A binder for this site on TsaE, a bacterial protein of tRNA threonylcarbamoyladenosine biosynthesis, had two chemical problems to solve. The exposed edge of a β-strand offered backbone groups that needed precisely aligned hydrogen-bond partners. Beside it, a helix presented a hydrocarbon surface, bordered by charged and polar side chains, that needed covering without crowding.

Target sequence: MKATEEKLSSKAQRVLSKSAEASVELGMALAQGLKPGDVVAFFGEIGSGKTTVIRGVCRGLGSEDIVSSPTFTLINEYSARVPIYHFDFYRIETRDEIWQLGCEEYFYGDGICLIEWAEIVEDILPSERIEIHLNNLYAEGKENTREIRIFRP

Starting binder sequence: QNIYEVKGNFEVELDAASARRIVELLKKIHSRKEMKRIVEELAKEDITLAIFLYVLVEPIMSDQLEQQ

Computed backbone of the complex, before any changes:
């Protein structure tokens, strides 16, 4: 937590989202800065709002598909101006499972990759990527607020 | 240091230099095409600032269809 904050403080400004609707809007705004081949890596605990932001990104890219975390399928593909590949690595336990999925083909391809639980595969992520770090503020009594930091490493 | 609130749904921390840059970029945006170009270029340098710029400008661009 504190080491992550030190890394982020030099490269990212803090955004506070006050509702799920705001997080969708943030995702829609982020989509406007994405181009084919971009990789967006999401970091945060269960309930931190990762999928809510991803729904916004997909909507902003013009997808009408239903967006849900691919925890069991590992990869969902959505139709938009460019293909969107939505990953969830929560259940991955070994590097061999990752290699058998062919992740490099997606990460270095022409689609847009949106990656939940990216810390599990951080060592194989492209150096050219966008990182999104989400934290809830429950300890501060702000149930609907998320602290979000977005940057290119 | 400086916190900017958008529509009551967001708070964004910007330093003075970033705030000045937003003001200058707003002066250059006269169309949706210009907005997209500027946001895409800014996103390469500072993705958070690009998001903030887009959120500020997008309602103005959408309103032109409703008014015109």
């Amino acid at each position: 937590m504190k080491a992550t904050e030190e890394k982020l403080s030099s490269k990212a400004q803090r955004v506070l989202s006050k509702s799920a609707e705001a997080s969708v809007e943030l995702g829609m705004a982020l989509a406007q800065g994405l181009k084919p081949g971009d990789v967006v890596a999401f970091f945060g605990e269960i309930g931190s709002g990762k999928t809510t932001v991803i729904r916004g990104v997909c909507r902003g890219l013009g997808s009408e598909d239903i967006v849900s975390s691919p925890t069991f399928t590992l990869i969902n593909e959505y139709s938009a101006r460019v293909p969107i590949y939505h990953f969830d690595f929560y259940r991955i336990e070994t590097r061999d499972e990752i290699w058998q999925l062919g992740c490099e083909e997606y990460f270095y391809g022409d689609g847009i990759c949106l990656i939940e639980w990216a810390e599990i595969v951080e060592d194989i992520l492209p150096s050219e990527r966008i990182e999104i770090h989400l934290n809830n503020l429950y300890a501060e009594g702000k149930e609907n607020t998320r602290e979000i930091r977005i940057f290119r490493p | 240091q400086n916190i900017y609130e958008v529509k009551g749904n967001f708070e964004v921390e910007l330093d003075a230099a970033s705030a000045r840059r937003i003001v200058e970029l707003l002066k250059k945006i006269h169309s949706r095409k210009e907005m997209k170009r500027i946001v895409e270029e800014l996103a390469k340098e500072d993705i958070t600032l690009a998001i903030f710029l887009y959120v500020l400008v997008e309602p103005i661009m959408s309103d032109q269809l409703e008014q015109q």

Nothing was measured: all structures were predicted, and each effect came from comparing how well the modelled interfaces rated.

The 68-residue minibinder paired its second strand with the target's edge, with Asn9, Glu11 and Glu13 hydrogen-bonding, backbone to backbone, to target Lys18, Leu16 and Arg14, respectively. Binder Phe10 lay between the target's strand and helix, while Ile47, Ile51 and Tyr54 of the binder's third helix covered the area around target Ala29 and Leu30. Every mutant carried substitutions in the binder and was compared with the parent sequence, the best design up to that point.

Glu13Val with Glu40Ser was expected to leave affinity about the same. Valine kept the backbone bond to target Arg14 and added side-chain contact with it, while binder position 40 only grazed target Gln32 either way. Neither glutamate appeared essential.

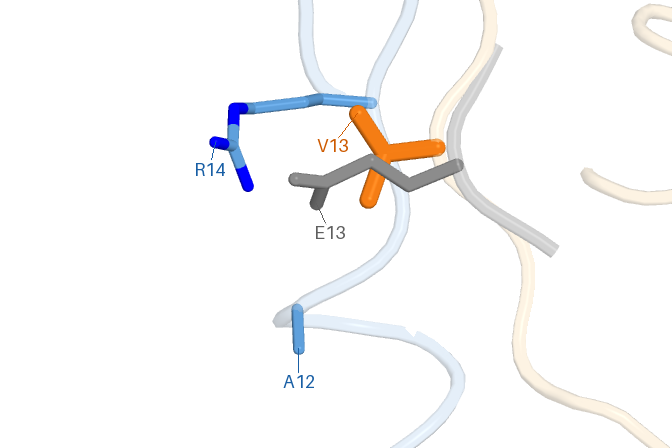
Glu13Val near target Ala12 and Arg14, with the old side chain gray, the new one orange and target residues blue. Throughout, dashed lines are the polar contacts of just the one model drawn; the text goes by what most predictions agree on, which may be fewer bonds.

Glu11Gln with Val12Ile also made little difference to predicted affinity. Glutamine preserved the backbone bond to target Leu16 but gave up packing there and the salt bridge to target Lys18, suggesting that this exposed charge pair was dispensable. Isoleucine rested on target Val15 as valine had.

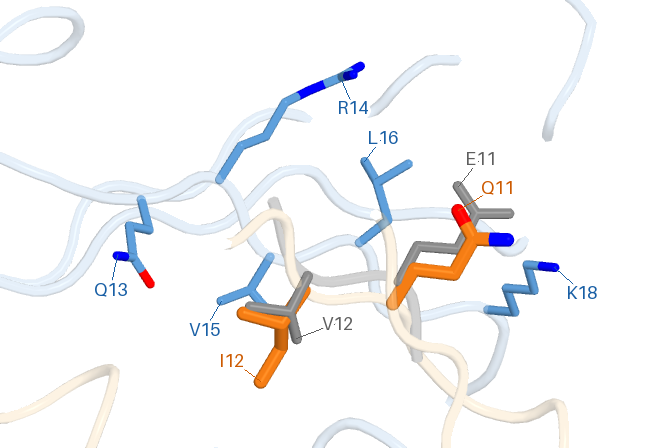
Glu11Gln and Val12Ile beside target Gln13 through Leu16 and Lys18.

The mutant carrying Ser18Gln and Val39Lys was expected to be a weaker binder. In the parent, Ser18 hydrogen-bonded to target Gln13 and Val39 lay against target Gln32. Both replacements were longer and may have fitted poorly, but the mutant could not be placed reliably on the target.

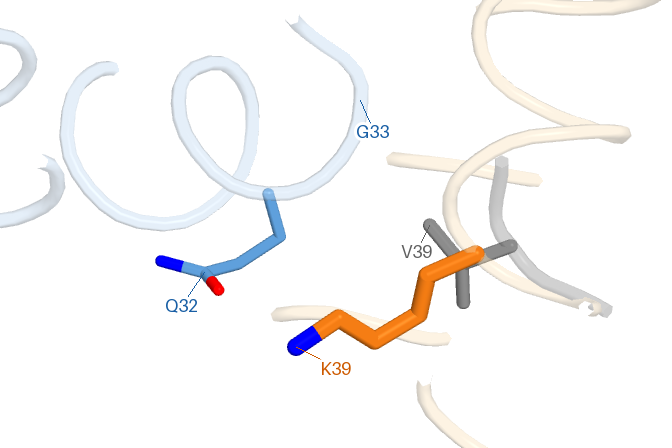
Val39Lys overlaid on the parent's pose near target Gln32 and Gly33.

Leu14Asp with Asp46Phe was expected to reduce affinity sharply. Both original residues merely brushed target Gln13, and no dependable complex emerged, so contacts offered no explanation. Putting a charge in place of a hydrophobic strand residue, or a ring in place of a loop aspartate, might have disturbed the binder's own fold.

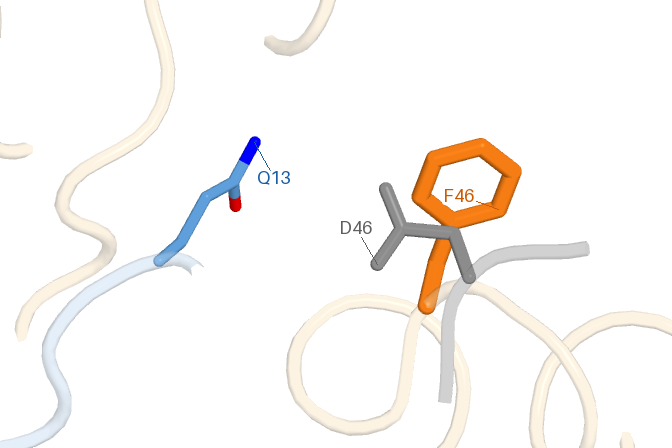
Asp46Phe overlaid on the parent's pose near target Gln13.

Combining Glu11Gly and Glu13Gln gave what was expected to be a much weaker binder, with an uncertain pose. Both positions had supplied backbone bonds to the target's strand. Glycine can form such bonds too, but its flexibility tends to destabilize β-strands, making it the likelier, though unproven, cause.

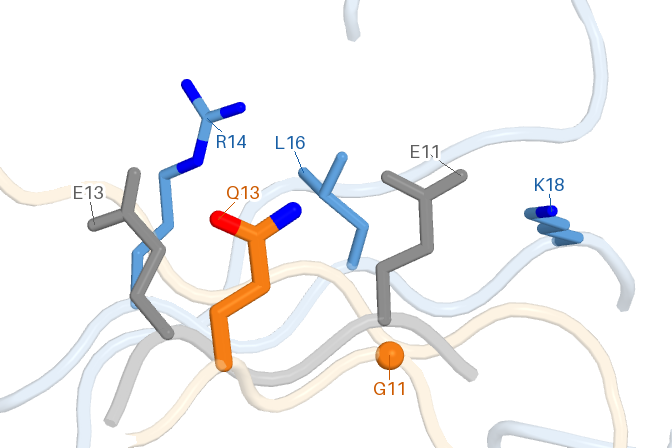
Glu11Gly and Glu13Gln overlaid on the parent's pose beside target Arg14, Leu16 and Lys18.

Phe10Trp with Glu11Asp was expected to reduce affinity. The parent's Phe10 nestled among target Ser17, Ala22, Glu25 and Leu26, where tryptophan may have been too bulky, and aspartate generally suits strands less well than glutamate. The prediction settled on no trustworthy arrangement that could distinguish these ideas.

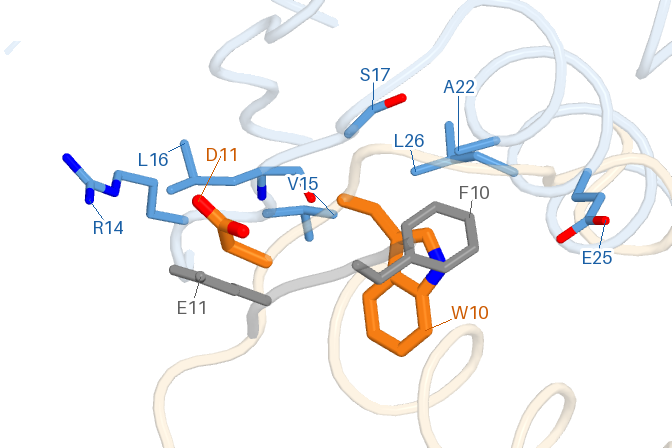
Phe10Trp and Glu11Asp overlaid on the parent's pose near target Arg14 through Ser17, Ala22, Glu25 and Leu26.

Asn9Lys was expected to enhance affinity. Lysine retained the backbone bond to target Lys18 and also reached target Glu25, lying against it and forming a salt bridge. A long, positive side chain evidently let one residue engage both the strand and the acidic edge of the helix. This mutant became the parent sequence.

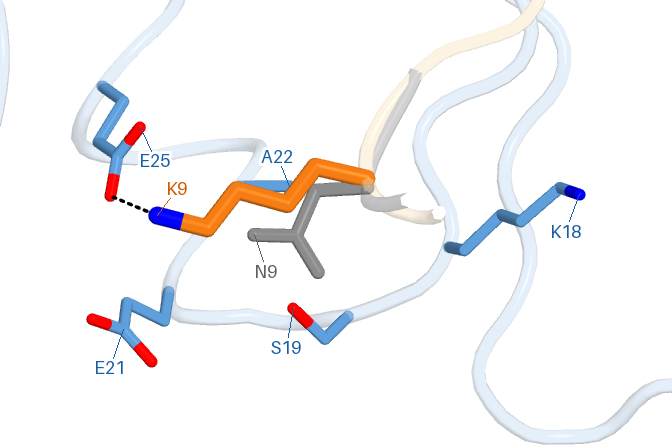
Asn9Lys near target Lys18, Ser19, Glu21, Ala22 and Glu25.

For Lys9Asn with Ile51Leu, a large reduction in affinity was expected. The reversion removed the charge that paired with target Glu25, and leucine changed the branching of a side chain that had contacted target Ala29, Leu30 and Ile150. With the binding mode unresolved, leucine's share of the loss remained unclear.

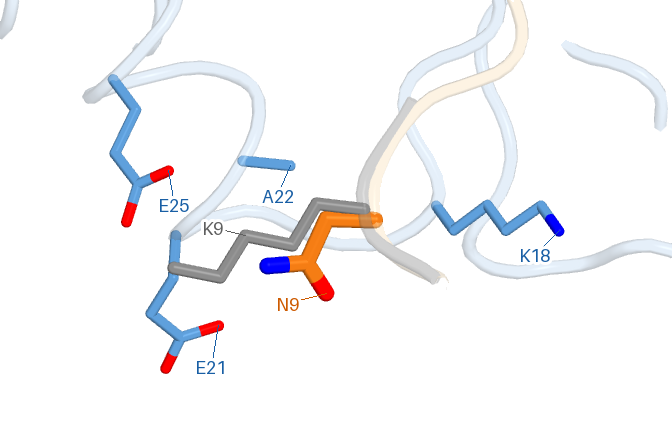
Lys9Asn near target Lys18, Glu21, Ala22 and Glu25.

Glu5Asp with Val12Thr was expected to yield a weaker binder. Aspartate maintained the salt bridge to target Lys18. Threonine, however, traded valine's packing on target Val15 for a hydrogen bond to the backbone of target Arg14, and binder Glu13 lost its own bond to that backbone. The new hydroxyl may have competed with regular strand pairing.

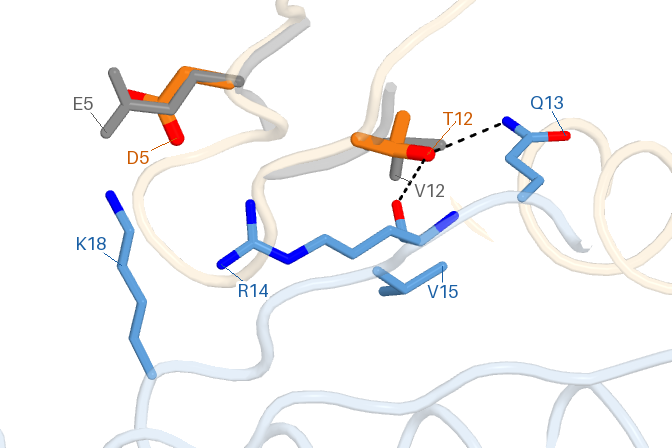
Val12Thr and Glu5Asp near target Gln13, Arg14, Val15 and Lys18.

Thr48Gly was expected to have little effect on affinity. It removed packing against target Gln13 and a hydrogen bond to the backbone of target Ile150, while binder Ile51 gained contact with target Leu26. Closer packing nearby may have offset the loss. The parent kept its threonine.

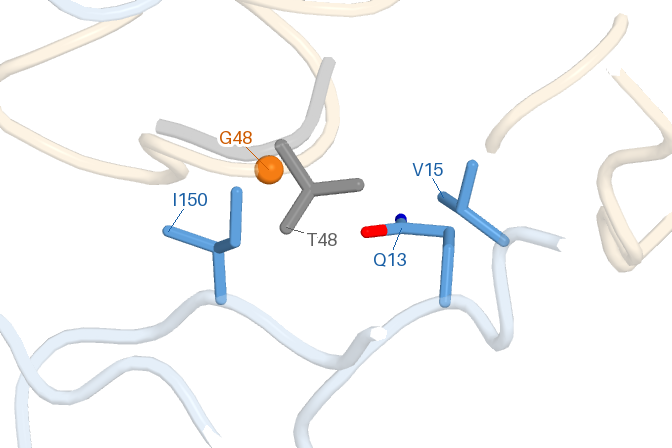
Thr48Gly near target Gln13, Val15 and Ile150.

Affinity was expected to fall with Phe10Tyr and Glu40Trp. Tyrosine added contact with target Val15 and hydrogen bonds to the backbone of target Ala22 and Leu26, while tryptophan reached target Gly33. These extra contacts did not explain the decline, although burying a hydroxyl costs hydration that new bonds may not repay.

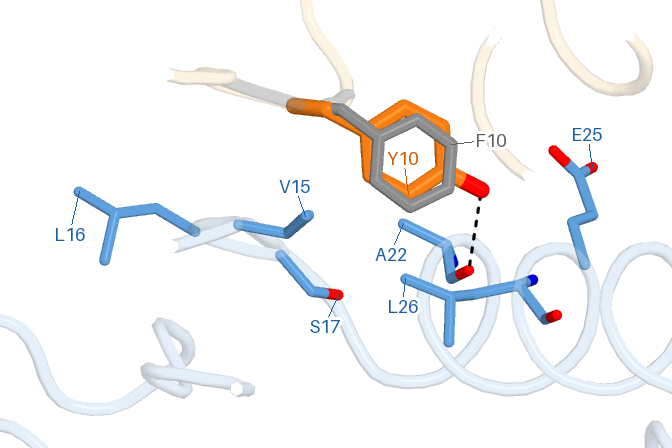
Phe10Tyr among target Val15, Leu16, Ser17, Ala22, Glu25 and Leu26.

Lys9Asn with Glu66Asp was expected to be a far weaker binder. Asparagine kept the backbone bond to target Lys18 and touched target Ala22, but lost both interactions with target Glu25. Binder position 66 had no lasting target contact in either form. This supported the value of lysine, though the drop exceeded its original gain.

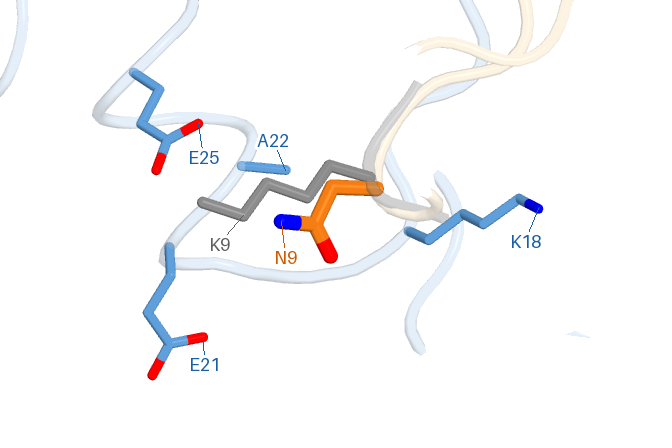
Lys9Asn beside target Lys18, Glu21, Ala22 and Glu25.

Phe10Met with Leu49Glu was expected to lower affinity. Methionine touched target Val15 and Ala22 but let go of Ser17 and Leu26, perhaps filling the space less well than a flat ring. Binder position 49 stayed off the target, yet nearby Ile47 lost contact with target Phe151, so an indirect effect was also possible.

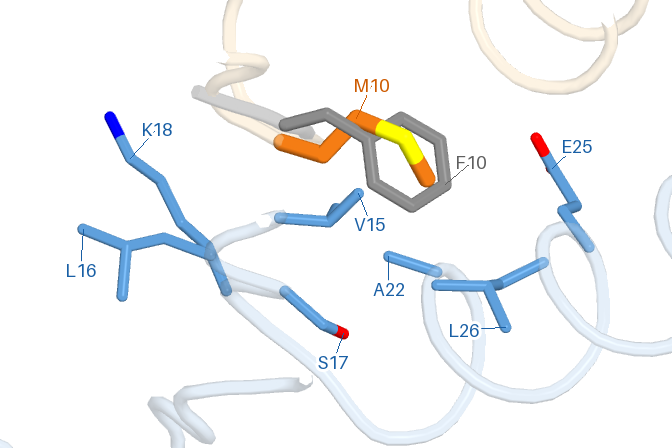
Phe10Met among target Val15 through Lys18, Ala22, Glu25 and Leu26.

Pairing Glu13Tyr with Leu49Ser was expected to weaken binding. Tyrosine kept the interactions with target Arg14 and added packing on target Leu16, but binder Ile47 again slipped off target Phe151. Both mutants with a polar residue at 49 had now fared worse, hinting that leucine supported the binder's helix, though neither tested it alone.

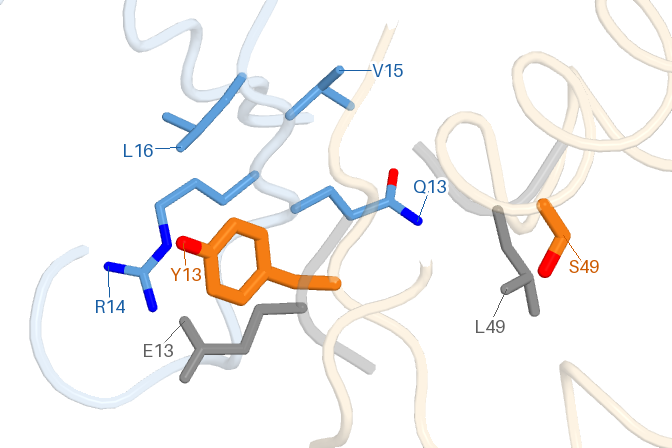
Glu13Tyr and Leu49Ser near target Gln13 through Leu16.

Glu40Arg with Ile51Val was expected to enhance affinity greatly. Arginine, like glutamate, only skimmed target Gln32. The smaller valine exchanged contact with target Ala29 for Leu26, while binder Phe10, Ile47 and Phe52 gained target Val15, Ile130 and Gln13, respectively. Binder Glu5 and Glu11 both lost their salt bridges to target Lys18. The helix may have settled more snugly, but neither substitution could be credited alone. Both entered the parent sequence.

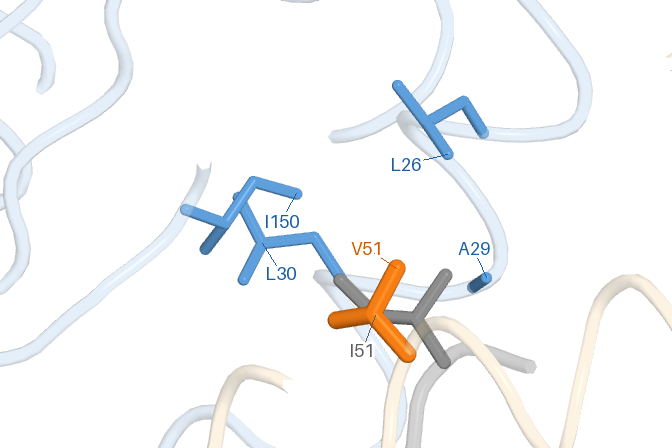
Ile51Val against target Leu26, Ala29, Leu30 and Ile150.

Ser18Asp was expected to reduce affinity. Aspartate still hydrogen-bonded to target Gln13, and binder Glu11 even regained its salt bridge to target Lys18, so the contacts did not account for the result. A charged group may have been costlier to shield from water here than a small hydroxyl.

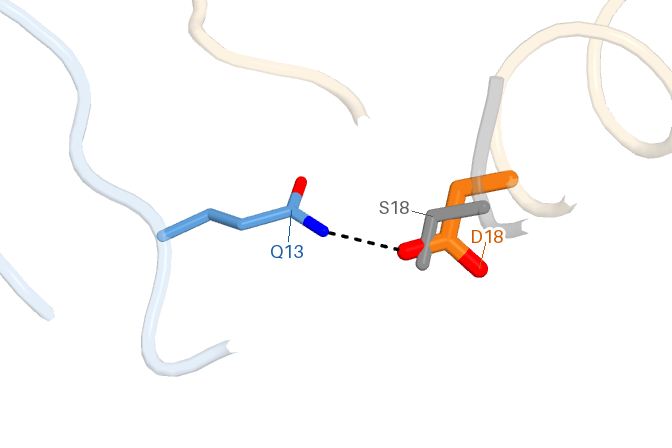
Ser18Asp beside target Gln13.

The mutant with Thr48Gly and Val55Leu was expected to be a stronger binder. Glycine again surrendered the bond to the backbone of target Ile150, and binder position 55 moved its contact from target Leu26 to Ala29. Binder Lys7 gained a salt bridge to target Glu25 and Glu5 recovered one to target Lys18, while Ser18 lost its bond to target Gln13. Because Thr48Gly had been neutral in an earlier parent, leucine or the combination probably supplied the gain. Both were carried forward.

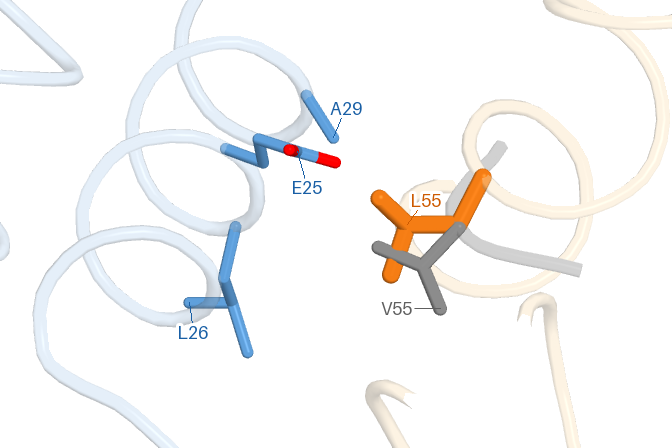
Val55Leu near target Glu25, Leu26 and Ala29.

Lys9Ile with Leu55Glu was expected to reduce affinity severely. The parent's Lys9 now formed salt bridges to both target Glu21 and Glu25, which isoleucine could not do, and glutamate put a charge where leucine had covered target Ala29. Either could have hurt, and no credible pose was obtained.

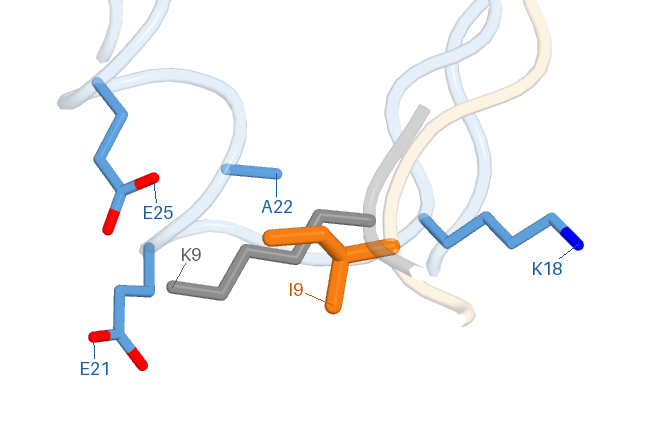
Lys9Ile near target Lys18, Glu21, Ala22 and Glu25.

Ala16Glu left the expected affinity essentially unchanged. Neither side chain at this position in the binder's first helix made persistent contact with the target, and the parent was retained.

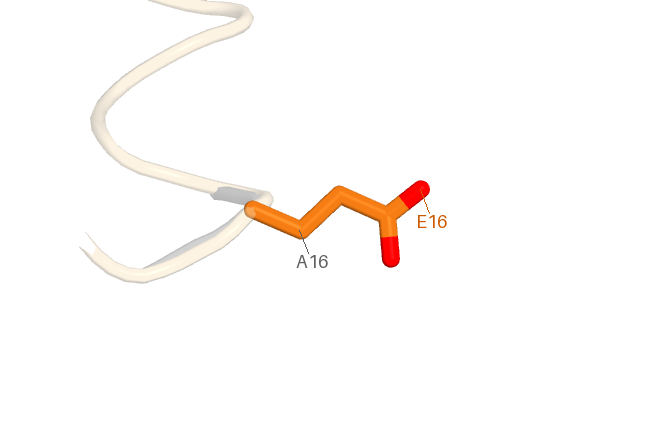
Ala16Glu, with no target residue close enough to draw.

The best design therefore carried Asn9Lys, Glu40Arg, Thr48Gly, Ile51Val and Val55Leu. Its interface was predicted with confidence, and it was expected to be a much stronger binder than the starting design.

Final binder sequence: QNIYEVKGKFEVELDAASARRIVELLKKIHSRKEMKRIVRELAKEDIGLAVFLYLLVEPIMSDQLEQQ

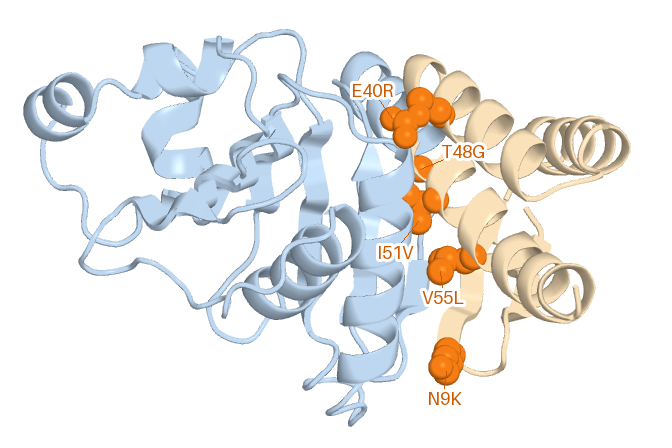
The final complex, with the target pale blue, the binder pale orange and the substituted side chains as orange spheres.

The predictions favored a binder that paired with the target's strand through positions 9, 11 and 13, where the backbone carried the pairing and the glutamates at 11 and 13 could be replaced. Position 9 called for a long, positive side chain facing target Glu21 and Glu25. Phenylalanine at 10, against target Ser17, Ala22 and Leu26, outperformed every alternative, although each came with a second substitution, and valine or isoleucine at 12 suited target Val15.

On the helical side, the predictions favored closely fitted hydrophobic residues. Binder Ile47 contacted target Leu30, Gly33, Ile130, Ile150 and Phe151, a compact Val51 sat on target Ala29, Leu30 and Ile150, and Tyr54 and Leu55 also covered target Ala29. Binder position 48 needed no side chain, and Arg40 ultimately hydrogen-bonded to the backbone of target Leu34.

The modelled losses argued against giving up binder Lys9 or placing aspartate at 18. More tentatively, since they came from double mutants, they argued against glycine or aspartate in the pairing strand and polar residues at 12, 49 or 55. Extra contacts alone did not ensure higher predicted affinity, which seemed to depend more on regular strand pairing, well-placed charge and side chains of fitting size.